Q: Which surface of the target does this minibinder cover? The target is a heme-degrading domain-containing protein from Limosilactobacillus.

Target: MDSNSILEEEQAITLPYFGLEQVDELATLFSKVDPVAFQKVCIKVVLNNREVYFHAGIQTSKENNDWVTRKFNVTNMFDHCSLYVKTLWADQPAAFFNSYGLSHRDFALVGGALPIITKGNGNIGILVISGLTDTEDHEFGVKVLKQLKHQLLS

Starting binder: LEELVRFVEENGVPVNEYRGDGAVIREYSMEVDTPEGRRTVNPVIQRSREGEIAYLTVTDEDNEVLAQFVV

The predicted pose of the binder on its target:
């Protein structure tokens, strides 16, 4: 998937609104959308700089928690899907870390972190998934956010 | 590229390892001889969990990029 396609995807997942009631709604969708993946992933939701949801799948470990943090930091810094940032730097991964003075300890240049975007308020939160491949984590997040959007617009 | 990656893995001093989402990232420290003398470099290798190489990057001790090999 190229960077322009991911930017278009960010528009497609833009929600009409998102607050704590929608965090509860979103939380029910992860296991409904893919109950097998739900056991394999850690999921973090941040809203207005506050962690408002965390799930540690039964097959996960602290490695997944740490990877969630590393992906979160990419999207938090750059305001785009971590997969988008990865595609921008795909040919120059060392230059990404060098240009911003970043460490692999704190940043993972991989997919699976997605901004939570609302119409009129922009990026207000972050959804992070770790436990599948990075593209599968990204796709799972997109699928769940699209499902939530469908419910909110219906 | 496989030969360079193996050389680093066999001769480098492991510094850190990070795992997640089917990836393994390993950081090394190595001393190499250059025309200007012996220098420290810091290779980083990313492999998939299945062992496929994604990249090898090399920086110097001042964090300047010396080489990048991306698959």

A: The binder's strands and loops cover the target's Asp91 to Asn98 stretch, its His104 loop, and a site where Trp67 and Lys71 meet Ser130. All structures and binding changes here come from computation, not measurement. Each mutant is compared with its parent, the best design so far.

Q: What comes of aspartate in place of the binder's Gln68, with asparagine in place of Val70?

A: The mutant ranks lower. Asp68 keeps glutamine's contacts, while Asn70 loses valine's packing against target Pro93. That loss may matter, but neither substitution is isolated.

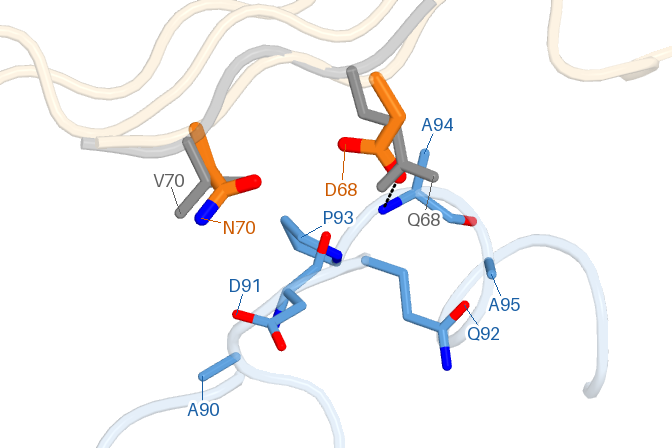
Asp68 and Asn70 near target Asp91 to Ala95, with old side chains gray, new ones orange and target residues blue. Dashes in these pictures mark polar contacts in a single prediction; the description keeps to bonds found in a majority of the models.

Q: And tyrosine in place of Glu27?

A: It is predicted to bind far worse. Glu27, on the second strand, rests against target His104. The mutant has no reliable placement, so its contacts are unknown.

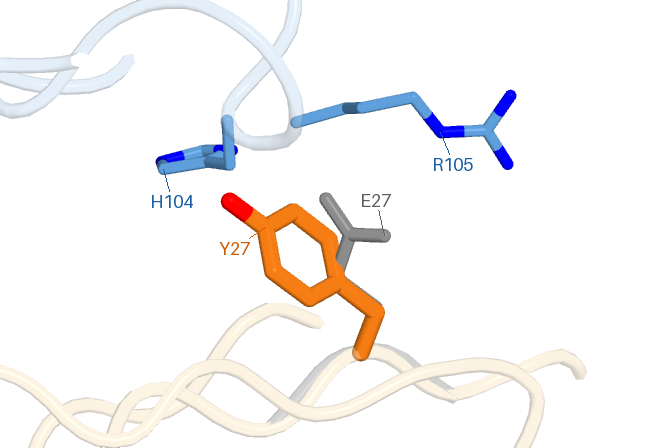
Tyr27 overlaid on the parent's pose, beside target His104 and Arg105.

Q: Tyrosine in place of Val44, with serine in place of Asn63?

A: Expected affinity falls sharply. Val44 touches target His104, and Asn63 makes a backbone hydrogen bond to target Asn98. Tyrosine may crowd the histidine, though the modelled complex is uncertain.

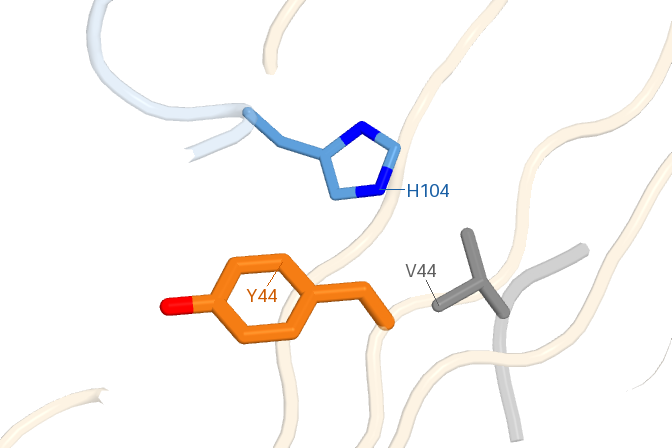
Tyrosine in place of Val44, beside target His104.

Q: Serine in place of Asp21, plus histidine in place of Glu27?

A: This ranks far lower, without a dependable pose. In the parent, loop residue Asp21 forms a salt bridge with target Lys71 and hydrogen bonds to target Ser130 and the Gly131 backbone. Serine cannot supply that charge, although either substitution could be responsible.

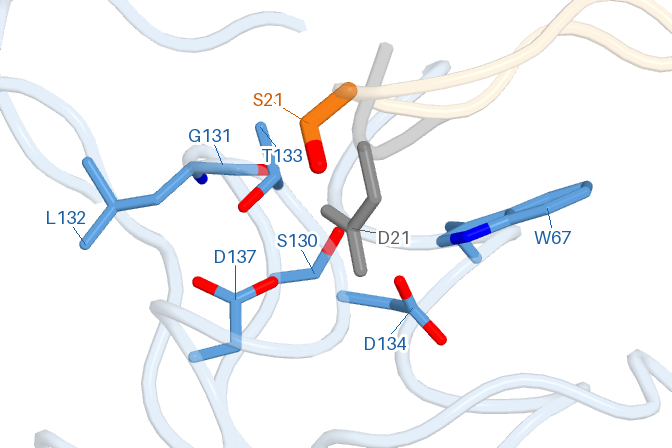
Ser21 overlaid on the parent's pose, near target Trp67, Ser130 and Gly131.

Q: What about glutamine in place of Asn16 and phenylalanine in place of Tyr18?

A: The pair is predicted to diminish binding greatly. Asn16 has no lasting contact, whereas Tyr18, on the first strand, lies against target Arg70, His104 and Arg105. Its hydroxyl may suit those polar neighbours, but no trustworthy mutant structure confirms this.

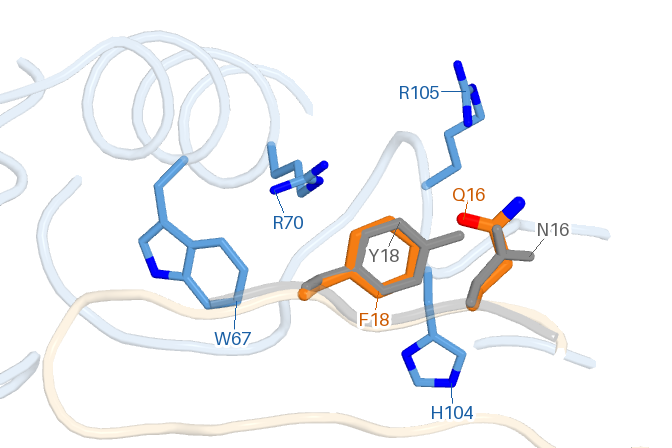
The Gln16 and Phe18 substitutions, with target Arg70, His104 and Arg105.

Q: Phenylalanine in place of Val65?

A: That makes a much poorer predicted binder, of uncertain orientation. Val65 sits in a loop against target Ala94 and Asn98, where an aromatic ring is probably too bulky.

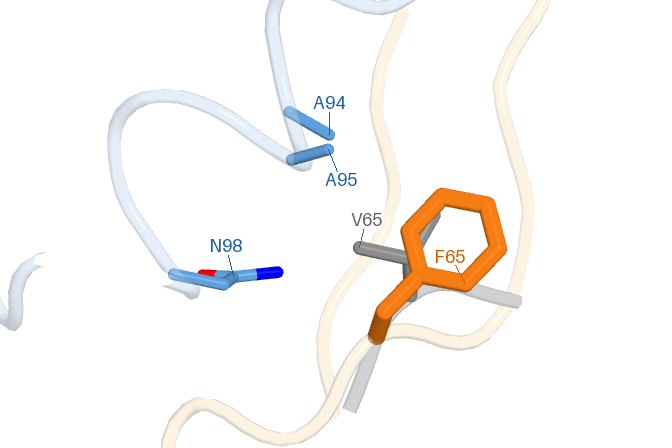
Phenylalanine in place of Val65, near target Ala94, Ala95 and Asn98.

Q: Leucine in place of Gln68?

A: It is expected to reduce affinity severely, and no clear pose emerges. Gln68, on the fifth strand, touches target Gln92 and hydrogen-bonds to the target's Ala94 backbone. Leucine's side chain cannot make that bond, a likely cause.

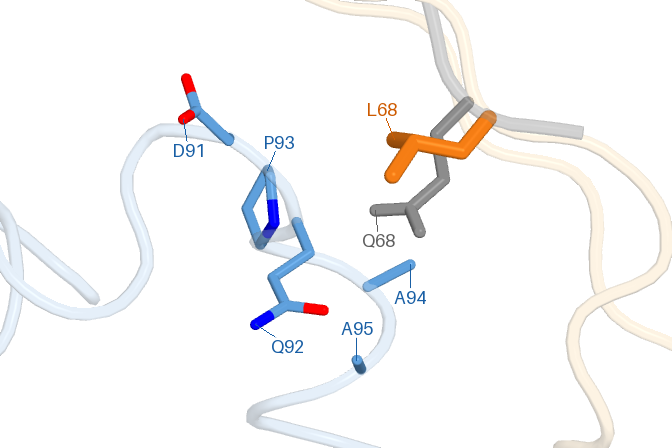
Leucine in place of Gln68, near target Gln92 and Ala94.

Q: Glutamine in place of Ile25, with serine in place of Asn63?

A: This mutant ranks far lower and cannot be placed reliably. Losing isoleucine's packing against target His104 may hurt, but the serine could also contribute.

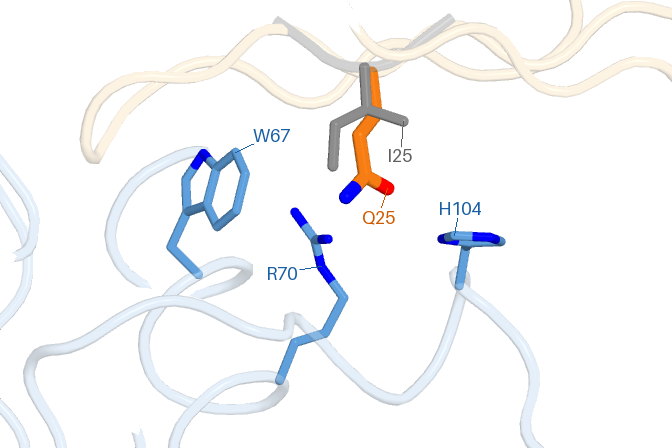
Glutamine in place of Ile25, near target Trp67, Arg70 and His104.

Q: Tryptophan in place of both Asn16 and Gln68, and glutamine in place of Tyr18?

A: Predicted binding is far worse. The substitutions remove the ring beside target Arg70 and add bulk near target Ala94. Without a credible pose, the cause stays open.

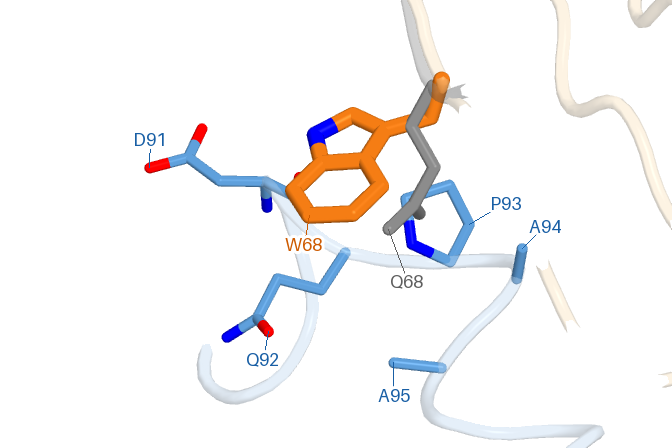
Trp68 overlaid on the parent's pose, near target Gln92 and Ala94.

Q: Serine in place of Asp21, valine in place of Glu27 and histidine in place of Tyr55?

A: Together they are expected to reduce affinity greatly. The original side chains meet target Lys71, His104 and Pro93 respectively, so all three patches change at once. The new contacts are unresolved.

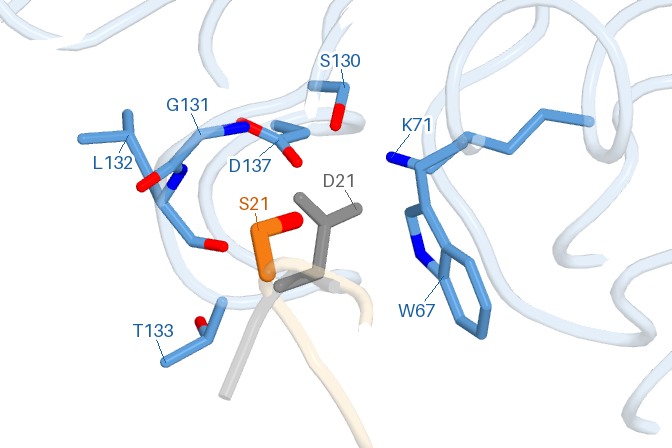
Ser21 overlaid on the parent's pose, near target Trp67, Lys71 and Ser130.

Q: Tyrosine in place of Arg19, tryptophan in place of Asp21 and leucine in place of Gln68?

A: The combination ranks far lower, with no convincing pose. It replaces the arginine touching target Glu63 and the aspartate paired with target Lys71, but Leu68 alone already produces a large predicted loss.

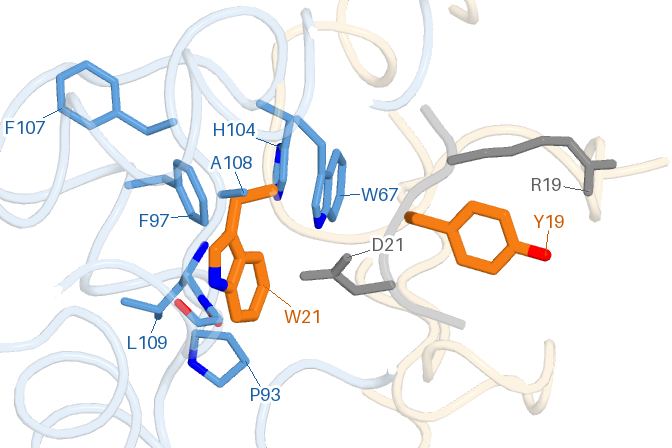
Tyr19 and Trp21 overlaid on the parent's pose, with target Trp67, Phe97 and His104.

Q: Lysine in place of Glu27?

A: It is a far poorer predicted binder. Reversing the charge beside target His104 may be unfavourable, though the structure is too uncertain to show why.

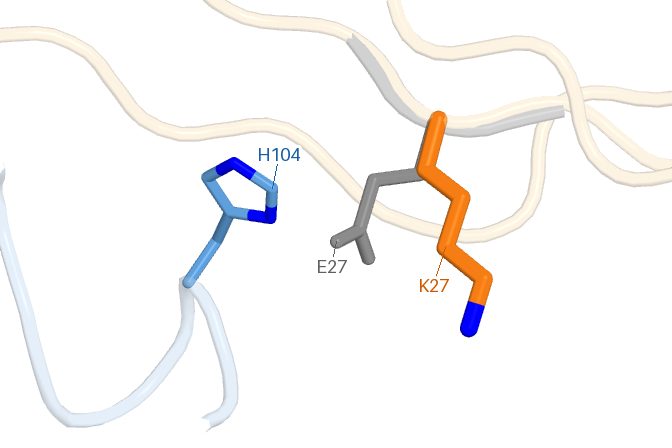
Lys27 overlaid on the parent's pose, beside target His104.

Q: Isoleucine in place of Val65?

A: This is predicted to boost binding, and the mutant replaces the starting design as parent. Ile65 retains contact with target Ala94 and Asn98 and also reaches Ala95. One extra carbon apparently fits where phenylalanine's ring does not.

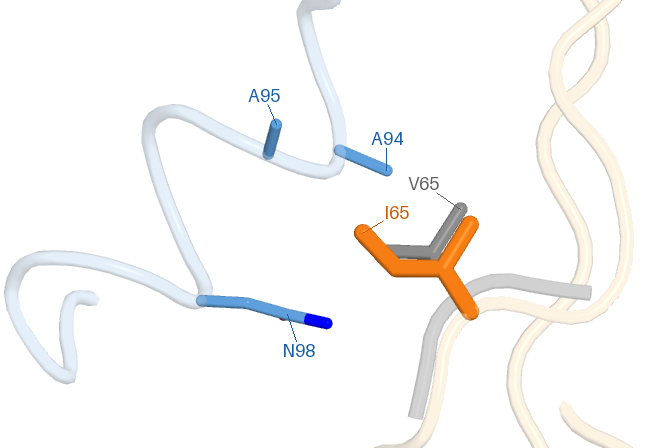
Isoleucine in place of Val65, near target Ala94, Ala95 and Asn98.

Q: Valine in place of Glu27?

A: The mutant is predicted to bind worse. In this parent, Glu27 hydrogen-bonds to target His104. Valine makes no lasting contact, and Asp21 loses its packing against target Leu132. With the tyrosine and lysine results, this suggests the histidine favours an acidic partner here.

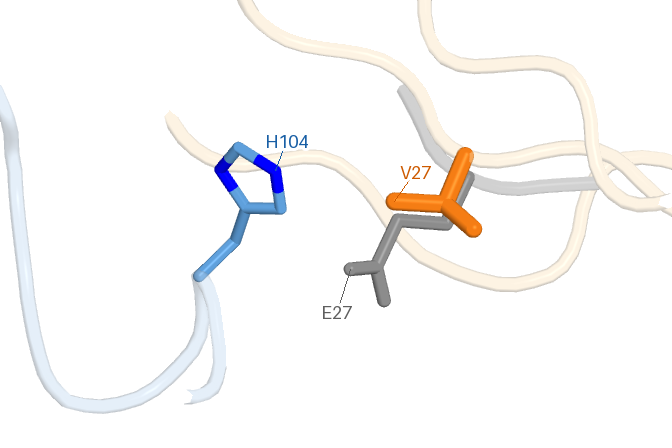
Valine in place of Glu27, beside target His104.

Q: Isoleucine in place of Ala23, with threonine in place of Val70?

A: The pair is expected to enhance affinity, and both are carried forward. Ala23 has no stable contact, while Ile23 just grazes target Trp67 and Val110. Thr70 keeps valine's branched shape and its packing against target Asp91 and Pro93, adding a hydroxyl. Either could account for the gain.

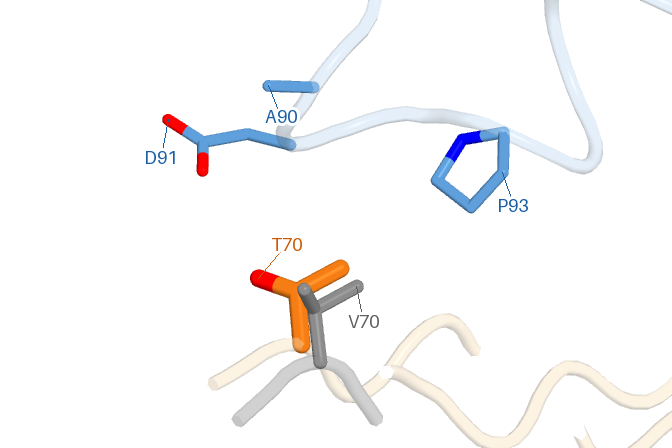
Threonine in place of Val70, near target Ala90, Asp91 and Pro93.

Q: Glutamate in place of Ile25?

A: It ranks lower, despite exchanging packing against target His104 for a hydrogen bond to it and a salt bridge with target Arg70. Contacts shift elsewhere too: Tyr18 leaves target His104 and gains Asp66 and Trp67, Arg19 leaves target Glu63, and Asp21 loses the parent's hydrogen bond to target Trp67. These losses, or the cost of stripping water from a charge, may outweigh the gains.

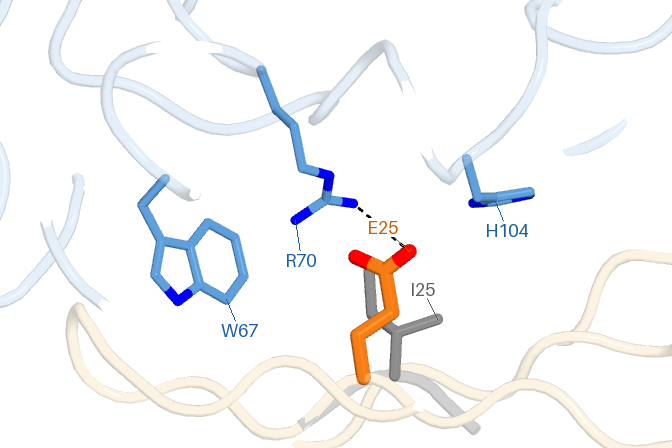
Glutamate in place of Ile25, near target Trp67, Arg70 and His104.

Q: Tyrosine in place of Asp21?

A: This is predicted to diminish binding drastically, leaving no reliable pose. A large neutral ring presumably cannot reproduce aspartate's compact bonding to target Trp67, Lys71, Ser130 and Gly131.

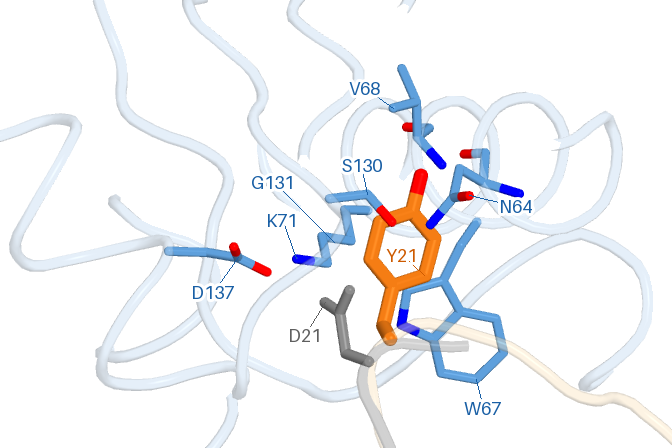
Tyr21 overlaid on the parent's pose, near target Trp67, Lys71 and Ser130.

Q: Threonine in place of Arg26, valine in place of Ile65 and glutamate in place of Gln68?

A: The mutant ranks higher and becomes the parent. Position 26 has no persistent target contact before or after, and Val65 gives up target Ala95. Glu68, like glutamine in its parent, touches target Gln92 and hydrogen-bonds to the target's Ala94 and Ala95 backbone. Elsewhere, Glu27 gains packing against target His104, and Thr70 a hydrogen bond to target Asp91. A carboxylate may suit the start of that target helix, but no single substitution can be credited.

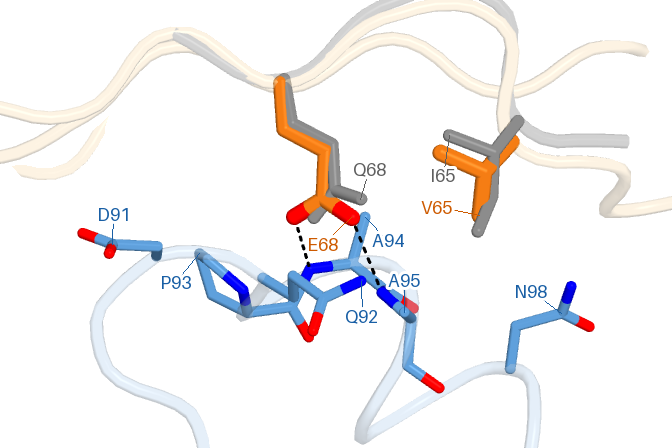
The Glu68 and Val65 substitutions, near target Gln92, Ala94, Ala95 and Asn98.

Q: Which design is best overall?

A: That latest parent, which ranks far above the start and has a confidently predicted interface. It carries Ile23, Thr26, Glu68 and Thr70, with Val65 restored.

Final binder: LEELVRFVEENGVPVNEYRGDGIVITEYSMEVDTPEGRRTVNPVIQRSREGEIAYLTVTDEDNEVLAEFTV

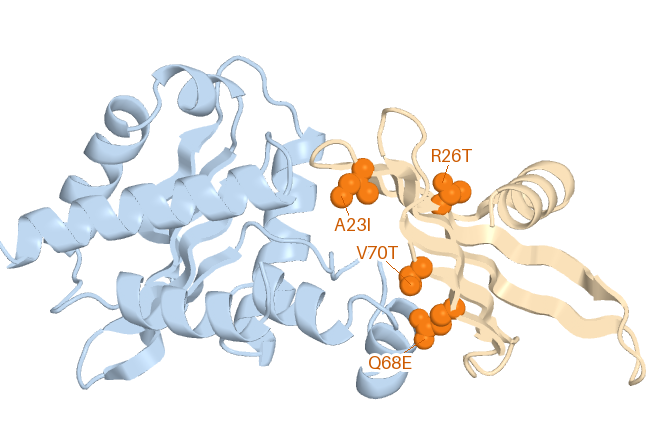
The final complex, with the target pale blue, the binder pale orange and side chains differing from the start as orange spheres.

Q: What does this target want from a binder?

A: The predictions favour a small acid, Asp21, against target Lys71 and Ser130. Around target His104, they favour keeping aromatic Tyr18, aliphatic Ile25 and Val44, and acidic Glu27. Along the target's Asp91 to Asn98 stretch, they prefer valine or isoleucine at binder position 65, a hydrogen-bond acceptor of glutamine or glutamate length at 68, and a small branched residue such as threonine at 70.

They disfavour aromatic rings at 21 and 65, leucine at 68, and tyrosine, lysine or valine at 27. They also count against glutamate at 25, even though it adds a salt bridge.